The target was an NlpC/P60 domain-containing protein from Actinomycetes.

Target sequence: MSAAPAIDGSLASAVVAEAFKYIGTPYVSGGASPSGFDCSGFLQYVFAQVGVSLPRTSSAQAAAGYRVSASEARAGDLIYQPGHIGIYLGDGQHIAARSPGTPLKAGPVYMTSPQYIRVLG

Starting nanobody, numbered sequentially along the chain: EVQLVESGGGLVQPGGSLRLSCAASGFTGGISAMGWFRQAPGQEREFVALILISSGFTDYEDSAKGRFTISRDNAKNTVYLQMNSLKPEDTGVYFCAALAAPPSGRGLKLYWGQGTQVTVSS

A model of the two together, with the target as the first chain:
Amino acid sequence: MSAAPAIDGSLASAVVAEAFKYIGTPYVSGGASPSGFDCSGFLQYVFAQVGVSLPRTSSAQAAAGYRVSASEARAGDLIYQPGHIGIYLGDGQHIAARSPGTPLKAGPVYMTSPQYIRVLG
Amino acid sequence: EVQLVESGGGLVQPGGSLRLSCAASGFTGGISAMGWFRQAPGQEREFVALILISSGFTDYEDSAKGRFTISRDNAKNTVYLQMNSLKPEDTGVYFCAALAAPPSGRGLKLYWGQGTQVTVSS
């Protein structure tokens, strides 16, 4: 079994592995713990587990790094559009807490004009 | 055609053991991580265990620590979950999941197997 092509360092791999654990977690507005997450609370919690502090709101998180183009975006980057933020997995996939009634999941990016934000270097 | 095929589920008494297998095929771009989730009736899928393929790093949900072991056989493209000291609350459908590069892409997509039933009851 061969490993996938490298993602940005061990830190990006650690973020993706940590995020993987929370698939199925309920969406809770204002939530930032494994008992329930909103979109930016999920990112704040996951990144904290790997030693990276992100601010609480999605707009502040989008300002916490620098923008990369869609062709440069990689697993571990943030993916942002006003009203939603998630962790990009590459190839049009992301993992996120989406909305009430939708458990945290990985799936296709549904944002029409997302920004890709590099915070892991 | 990528596939994850689980096997090894069954009925077992409390305190018993089972070994689940997940055979991966068609992942020509490689696999970053594999793991196991379980789903009890009326519940969402819950994380059980993961392994990072490159490093061999493993992690477990709290109740599985000390009882379950995830491992891999790269020659067979197979991941195992050894489940010991099984309890009734371990009952559910166990799904193999993989974060893997699609054949034509960079990055990771989440893939699921069909699931295998584990029932722990006396």
């Amino acid at each position: 079994m061969s490993a996938a092509p490298a993602i940005d360092g061990s830190l990006a791999s650690a973020v993706v592995a940590e995020a993987f654990k929370y698939i199925g977690t309920p969406y809770v507005s204002g939530g930032a713990s494994p008992s329930g997450f909103d979109c930016s609370g999920f990112l704040q919690y996951v990144f904290a587990q790997v030693g990276v502090s992100l601010p609480r709101t999605s707009s502040a998180q989008a300002a916490a790094g620098y923008r990369v183009s869609a062709s440069e975006a990689r697993a571990g980057d943030l993916i942002y559009q006003p009203g939603h933020i998630g962790i990009y997995l590459g190839d049009g996939q992301h993992i996120a807490a989406r909305s009430p009634g939708t458990p945290l999941k990985a799936g296709p990016v549904y944002m029409t004009s997302p920004q890709y934000i590099r915070v892991l270097g | 055609e990528v596939q994850l095929v689980e096997s090894g589920g069954g009925l077992v008494q409390p305190g018993g053991s089972l070994r689940l297998s997940c055979a991966a095929s068609g992942f020509t771009g490689g696999i970053s991580a594999m793991g196991w989730f379980r789903q009890a009736p009326g519940q969402e899928r819950e994380f059980v265990a993961l392994i990072l393929i490159s490093s061999g790093f493993t992690d477990y949900e709290d109740s599985a620590k000390g009882r379950f072991t995830i491992s891999r056989d790269n020659a067979k493209n197979t991941v195992y979950l050894q489940m010991n000291s099984l309890k009734p609350e371990d009952t559910g459908v166990y799904f193999c999941a993989a974060l893997a590069a699609p054949p034509s892409g960079r990055g990771l997509k989440l893939y699921w197997g069909q699931g295998t039933q584990v029932t722990v009851s006396s």

Every structure and binding outcome described here was predicted by computer, and none was measured.

The first trial made the mutation G30Y, and the binder's predicted hold on the target became tighter. In CDR1, G30 had only grazed the target's S2, A3 and A4, and the tyrosine found no lasting partner. The pose shifted, however, bringing the binder's S55 against target I7. Binder I31 lost its backbone hydrogen bonds to target S2 and A4, and binder M34 left target M1. The benefit may have come from this repositioning, since tyrosine restricts a loop more than glycine does. This variant became the template, the best design so far and the base for further mutations.

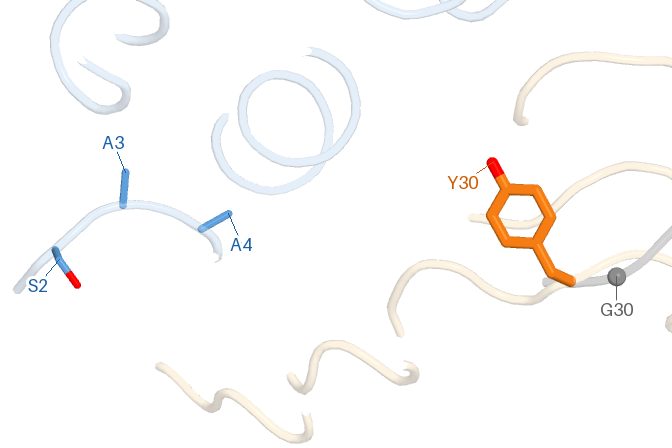
G30Y beside target S2, A3 and A4, with the old side chain in gray, the new one in orange and target residues in blue. The close-ups each come from a single predicted structure, whose polar contacts are dashed; only those that persist from model to model count as bonds in the text.

Given G105H, the binder was predicted to bind worse than the template. The CDR3 glycine had brushed D91 in a target loop, whereas histidine made no stable contact, and binder S55 came away from target I7. Those small changes did not clearly explain the result, though the loop may have needed glycine's flexibility. G105 stayed.

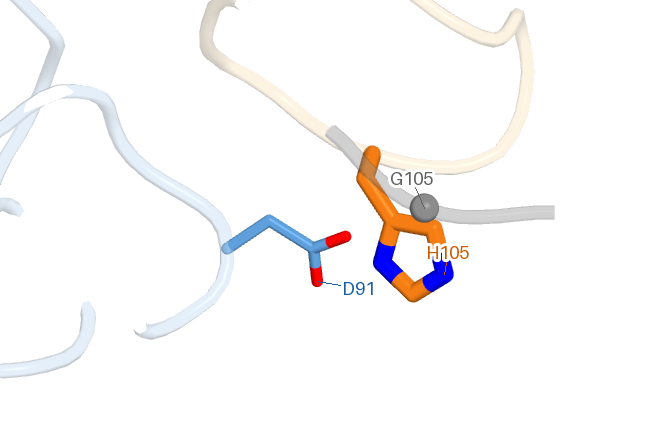
G105H near target D91.

The model said L99W greatly weakened the interface. This CDR3 leucine had rested on V16 and F20 of a target helix. Tryptophan kept F20, gave up V16 and reached the target's L89, packing against it and hydrogen bonding to its backbone. The binder also adopted a different pose, which suggested that the large ring could not fit the existing arrangement. The template kept its leucine.

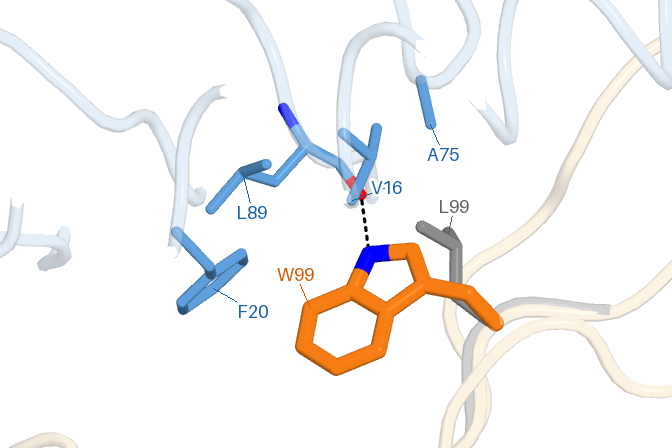
L99W with target V16, F20, A75 and L89, the old binder superimposed on the new pose.

Next came S55D, and the predicted hold was far looser. In the template, this CDR2 serine lay against the target's I7; with aspartate, the model could not place the binder reliably. Putting a charge beside a hydrophobic side chain may have been costly, but there was no trustworthy structure to confirm it. The mutation was dropped.

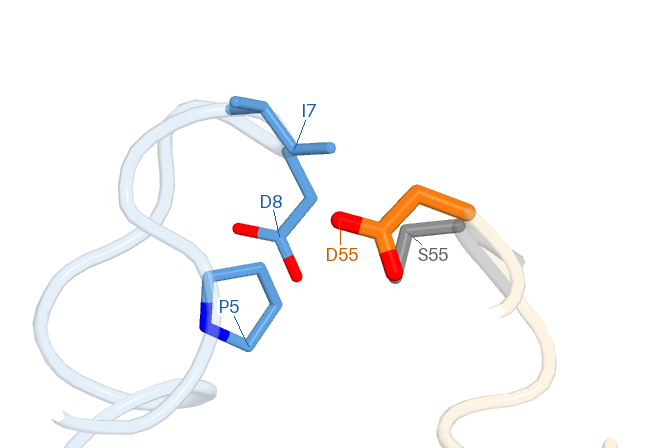
S55D overlaid on the template's pose, with target P5, I7 and D8.

With L52W, the binder was expected to bind much worse. The CDR2 leucine had only skimmed the target's A4, P5 and A17, while tryptophan packed against P5, A14 and A17. Binder L99 also gained target A17 and binder L108 gained target S13, but binder S55 lost target I7. The added packing did not account for so large a setback, although the bulky ring may have nudged CDR2 out of place. L52 was retained.

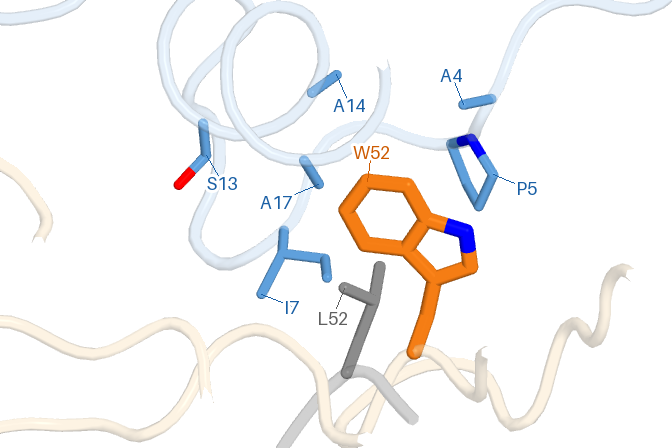
L52W among target A4, P5, I7, S13, A14 and A17.

According to the model, L110W severely weakened the interface. L110 in CDR3 had nestled among the target's F20, I23 and A106, a hydrophobic patch well suited to a branched aliphatic side chain. The tryptophan variant had no dependable binding pose, plausibly because the space that held leucine could not take a double ring. The template was unchanged.

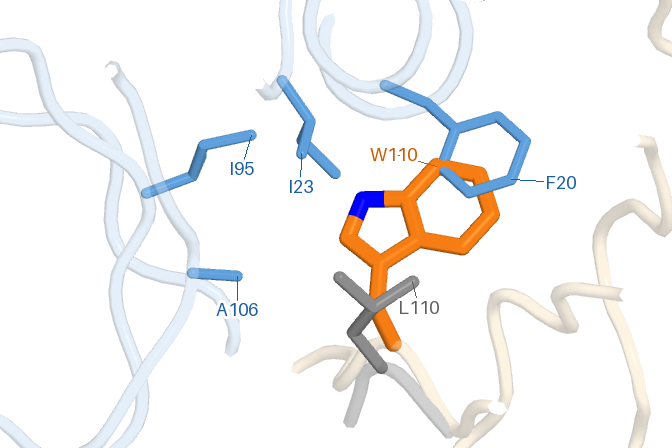
L110W overlaid on the template's pose, with target F20, I23, I95 and A106.

The mutation P102T made the predicted hold tighter. Proline at this CDR3 position had made only glancing contact with the target's D91. Threonine both packed against D91 and hydrogen bonded to it, and the binder's S104 gained a hydrogen bond to the same residue. A hydroxyl is a natural partner for a carboxylate, and removing proline's rigid ring may also have let the loop settle around it. P102T joined G30Y in the template.

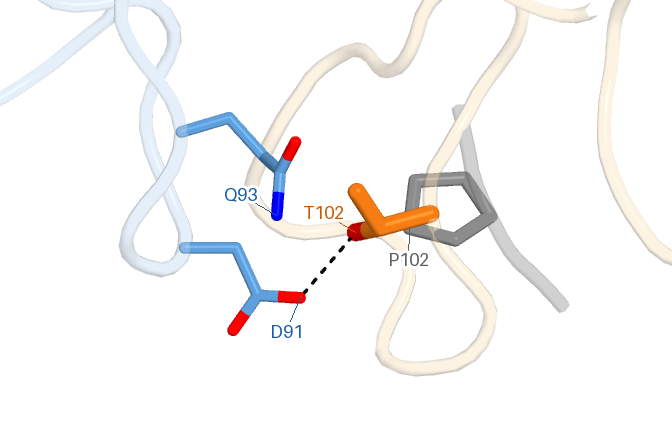
P102T beside target D91 and Q93.

Given G35W, the binder was predicted to bind far worse than this new template. G35 in CDR1 had scarcely reached the target's F20, and tryptophan packed against both A17 and F20. But binder F37 lost target F20, and binder L50 lost target F20 and K21. The binder's D59 also drew near the like-charged target E18, while binder L108 picked up target A75. The ring seemed to win its place on the helix by displacing useful neighbors, and it was not kept.

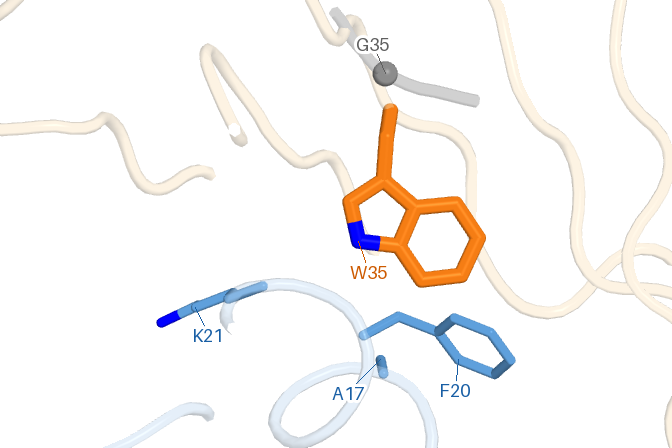
G35W with target A17, F20 and K21.

The model said F57S weakened the interface. The CDR2 phenylalanine had lain against the target's P5, a favorable pairing of an aromatic face with a proline ring. Serine held no consistent contact, and the pose shifted. A small polar side chain probably could not replace that support, so F57 remained.

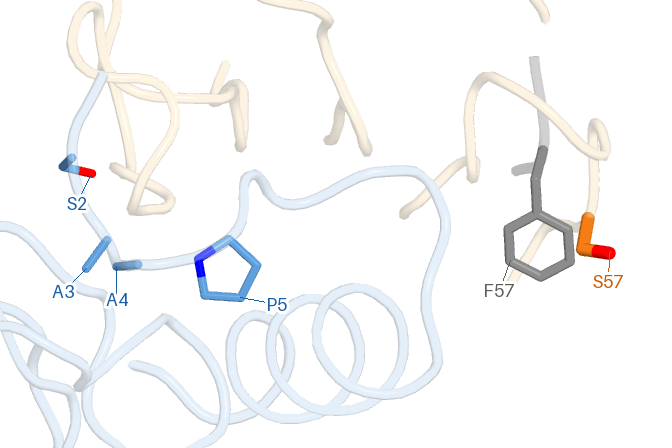
F57S near target S2, A3, A4 and P5.

The next mutation was A97M, and the computed hold was much looser. At the base of CDR3, alanine's methyl group had sat directly against the target's F20. With methionine, the model found no convincing way to seat the binder. Both side chains are hydrophobic, so a lack of room was the likelier problem. The template kept A97.

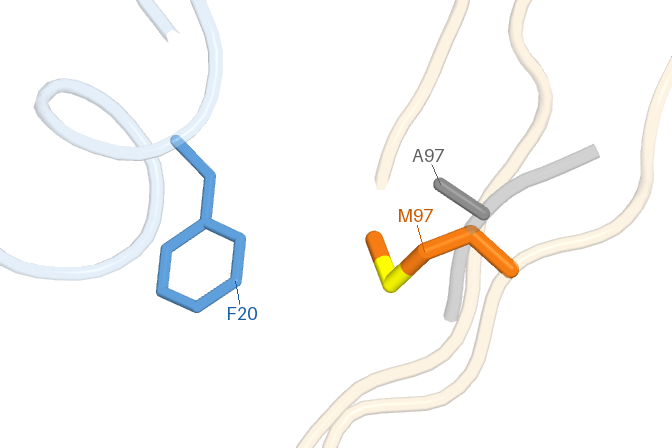
A97M beside target F20.

With L99F, the binder was expected to bind worse. Phenylalanine preserved leucine's contacts with target V16 and F20 and extended to L89 and A106. Binder L52 also gained packing with target A17, as did binder D59 with target K21, so the contacts alone did not explain the decline. Alongside the larger penalty for tryptophan, the result suggested that this site grew less comfortable as the side chain outgrew leucine. L99 stayed again.

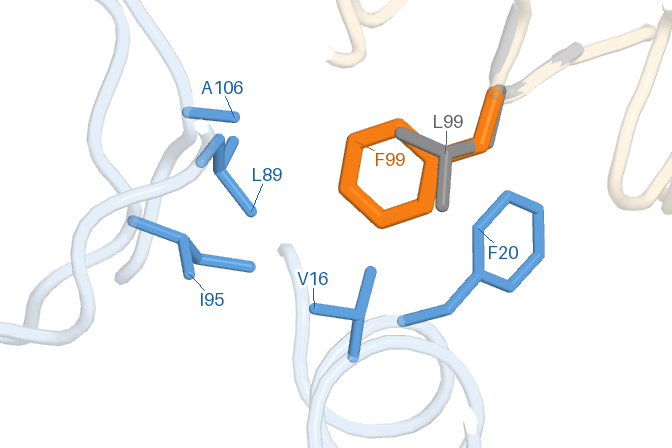
L99F among target V16, F20, L89, I95 and A106.

In the model, L52Y weakened the interface. Leucine had lightly touched the target's P5 and A17, whereas tyrosine pressed against I7 and A17. As with tryptophan here, binder L99 and L108 gained target A17 and S13, respectively. However, binder F37 and L110 both lost target I23, binder A97 lost target F20, and binder D59 approached the negative charge of target E18. Both aromatic replacements thus appeared to add local packing at the expense of the fit elsewhere. The mutation was set aside.

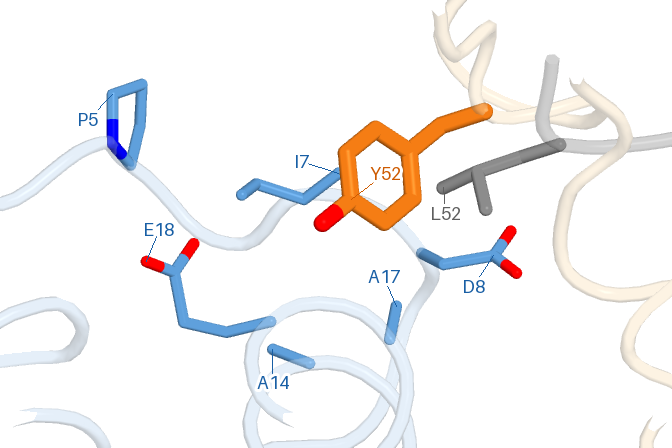
L52Y with target P5, I7, D8, A14, A17 and E18.

Then came G107Y, and the predicted hold was far looser. This CDR3 glycine had lain just within reach of the target's L89, G90 and D91, and the tyrosine variant yielded no reliable pose. Its neighbor in the binder, L108, formed a backbone hydrogen bond with the target strand at L89. Such a close approach may have depended on glycine's small size or its unusual backbone angles. G107 was kept.

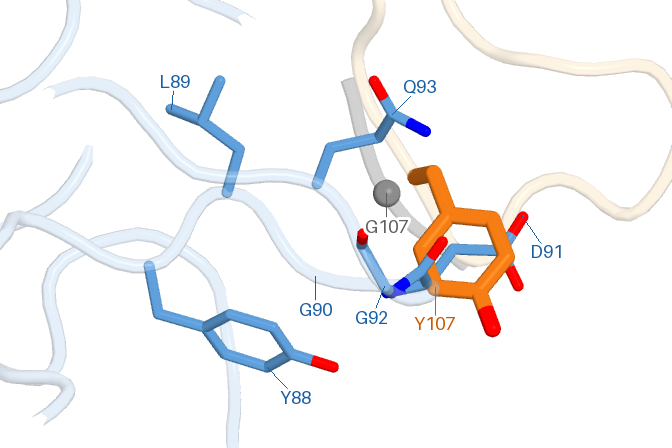
G107Y overlaid on the template's pose, with target residues Y88 through Q93.

Given T102G, the binder was predicted to bind worse. Glycine gave up threonine's hydrogen bond and packing with target D91, leaving only a faint touch, and new packing between binder D59 and target K21 did not compensate. Rigid proline and flexible glycine had now both ranked below threonine, which pointed to its side chain as the source of the benefit. T102 stayed in the template.

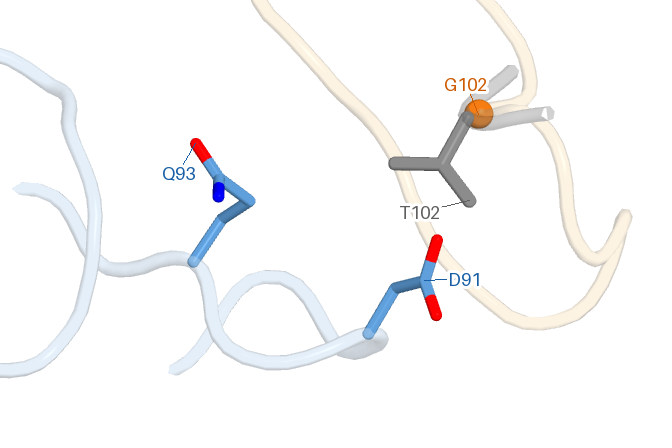
T102G beside target D91 and Q93.

The model said A33I strengthened the interface. Alanine at this CDR1 position had made no persistent contact, but isoleucine reached A17 and F20 on the target helix, and binder F47 gained packing with target F20 too. Tryptophan at binder position 35 had touched the same target residues while dislodging its neighbors. Isoleucine apparently filled an empty space and left the surrounding contacts in place. The mutation was carried forward.

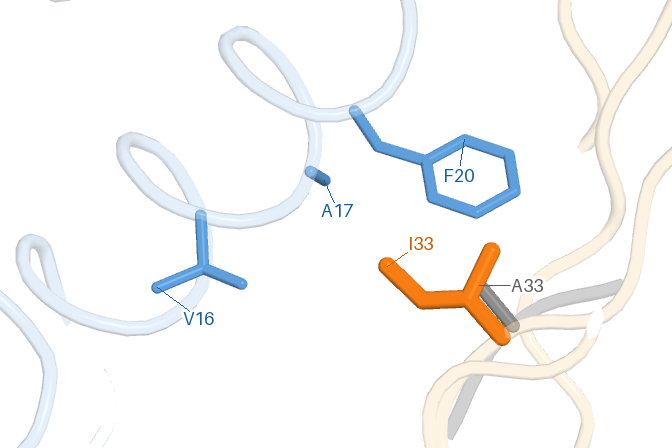
A33I with target V16, A17 and F20.

The best design overall was G30Y+A33I+P102T. It had a confidently modelled interface and was predicted to bind far better than the starting nanobody.

Final sequence: EVQLVESGGGLVQPGGSLRLSCAASGFTGYISIMGWFRQAPGQEREFVALILISSGFTDYEDSAKGRFTISRDNAKNTVYLQMNSLKPEDTGVYFCAALAATPSGRGLKLYWGQGTQVTVSS

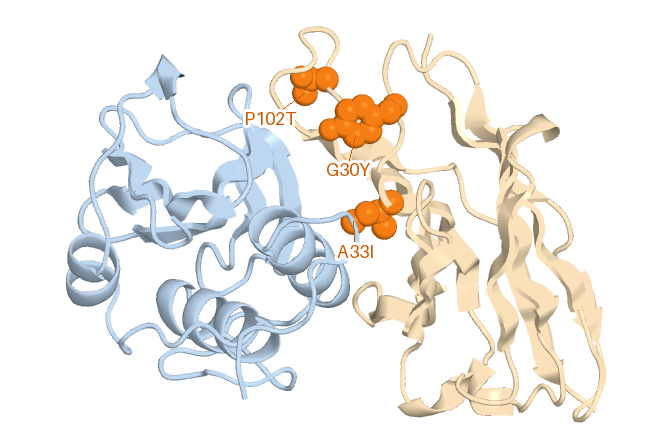
The whole final complex, with the target in pale blue, the binder in pale orange and the side chains that differ from the start as orange spheres.

For this target, the predictions favored a closely fitted hydrophobic surface around F20 and I23. The binder's I33, F37, F47, L50, A97, L99 and L110 surrounded target F20, while its F37, L110 and W112 covered target I23. Size mattered: the preferred residues were isoleucine at 33, glycine at 35, alanine at 97 and leucine at 52, 99 and 110.

Around that core, the predictions favored matched polar partners. Target D91 took hydrogen bonds from binder T102 and S104 and a salt bridge from binder R106. Target K21 paired with binder D59, and target L89 bonded backbone to backbone with binder L108. Tyrosine at binder position 30 and phenylalanine at 57 were also preferred, although neither made a steady contact in the final complex.

The changes to avoid, by these predictions, were replacing the binder's interface leucines with aromatics, crowding positions 35 and 97, adding bulk at glycines 105 and 107, placing a negative charge at 55 and removing the threonine at 102. Added hydrophobic bulk on the target helix was favored only where it seemed to fill a gap without disturbing the residues already there.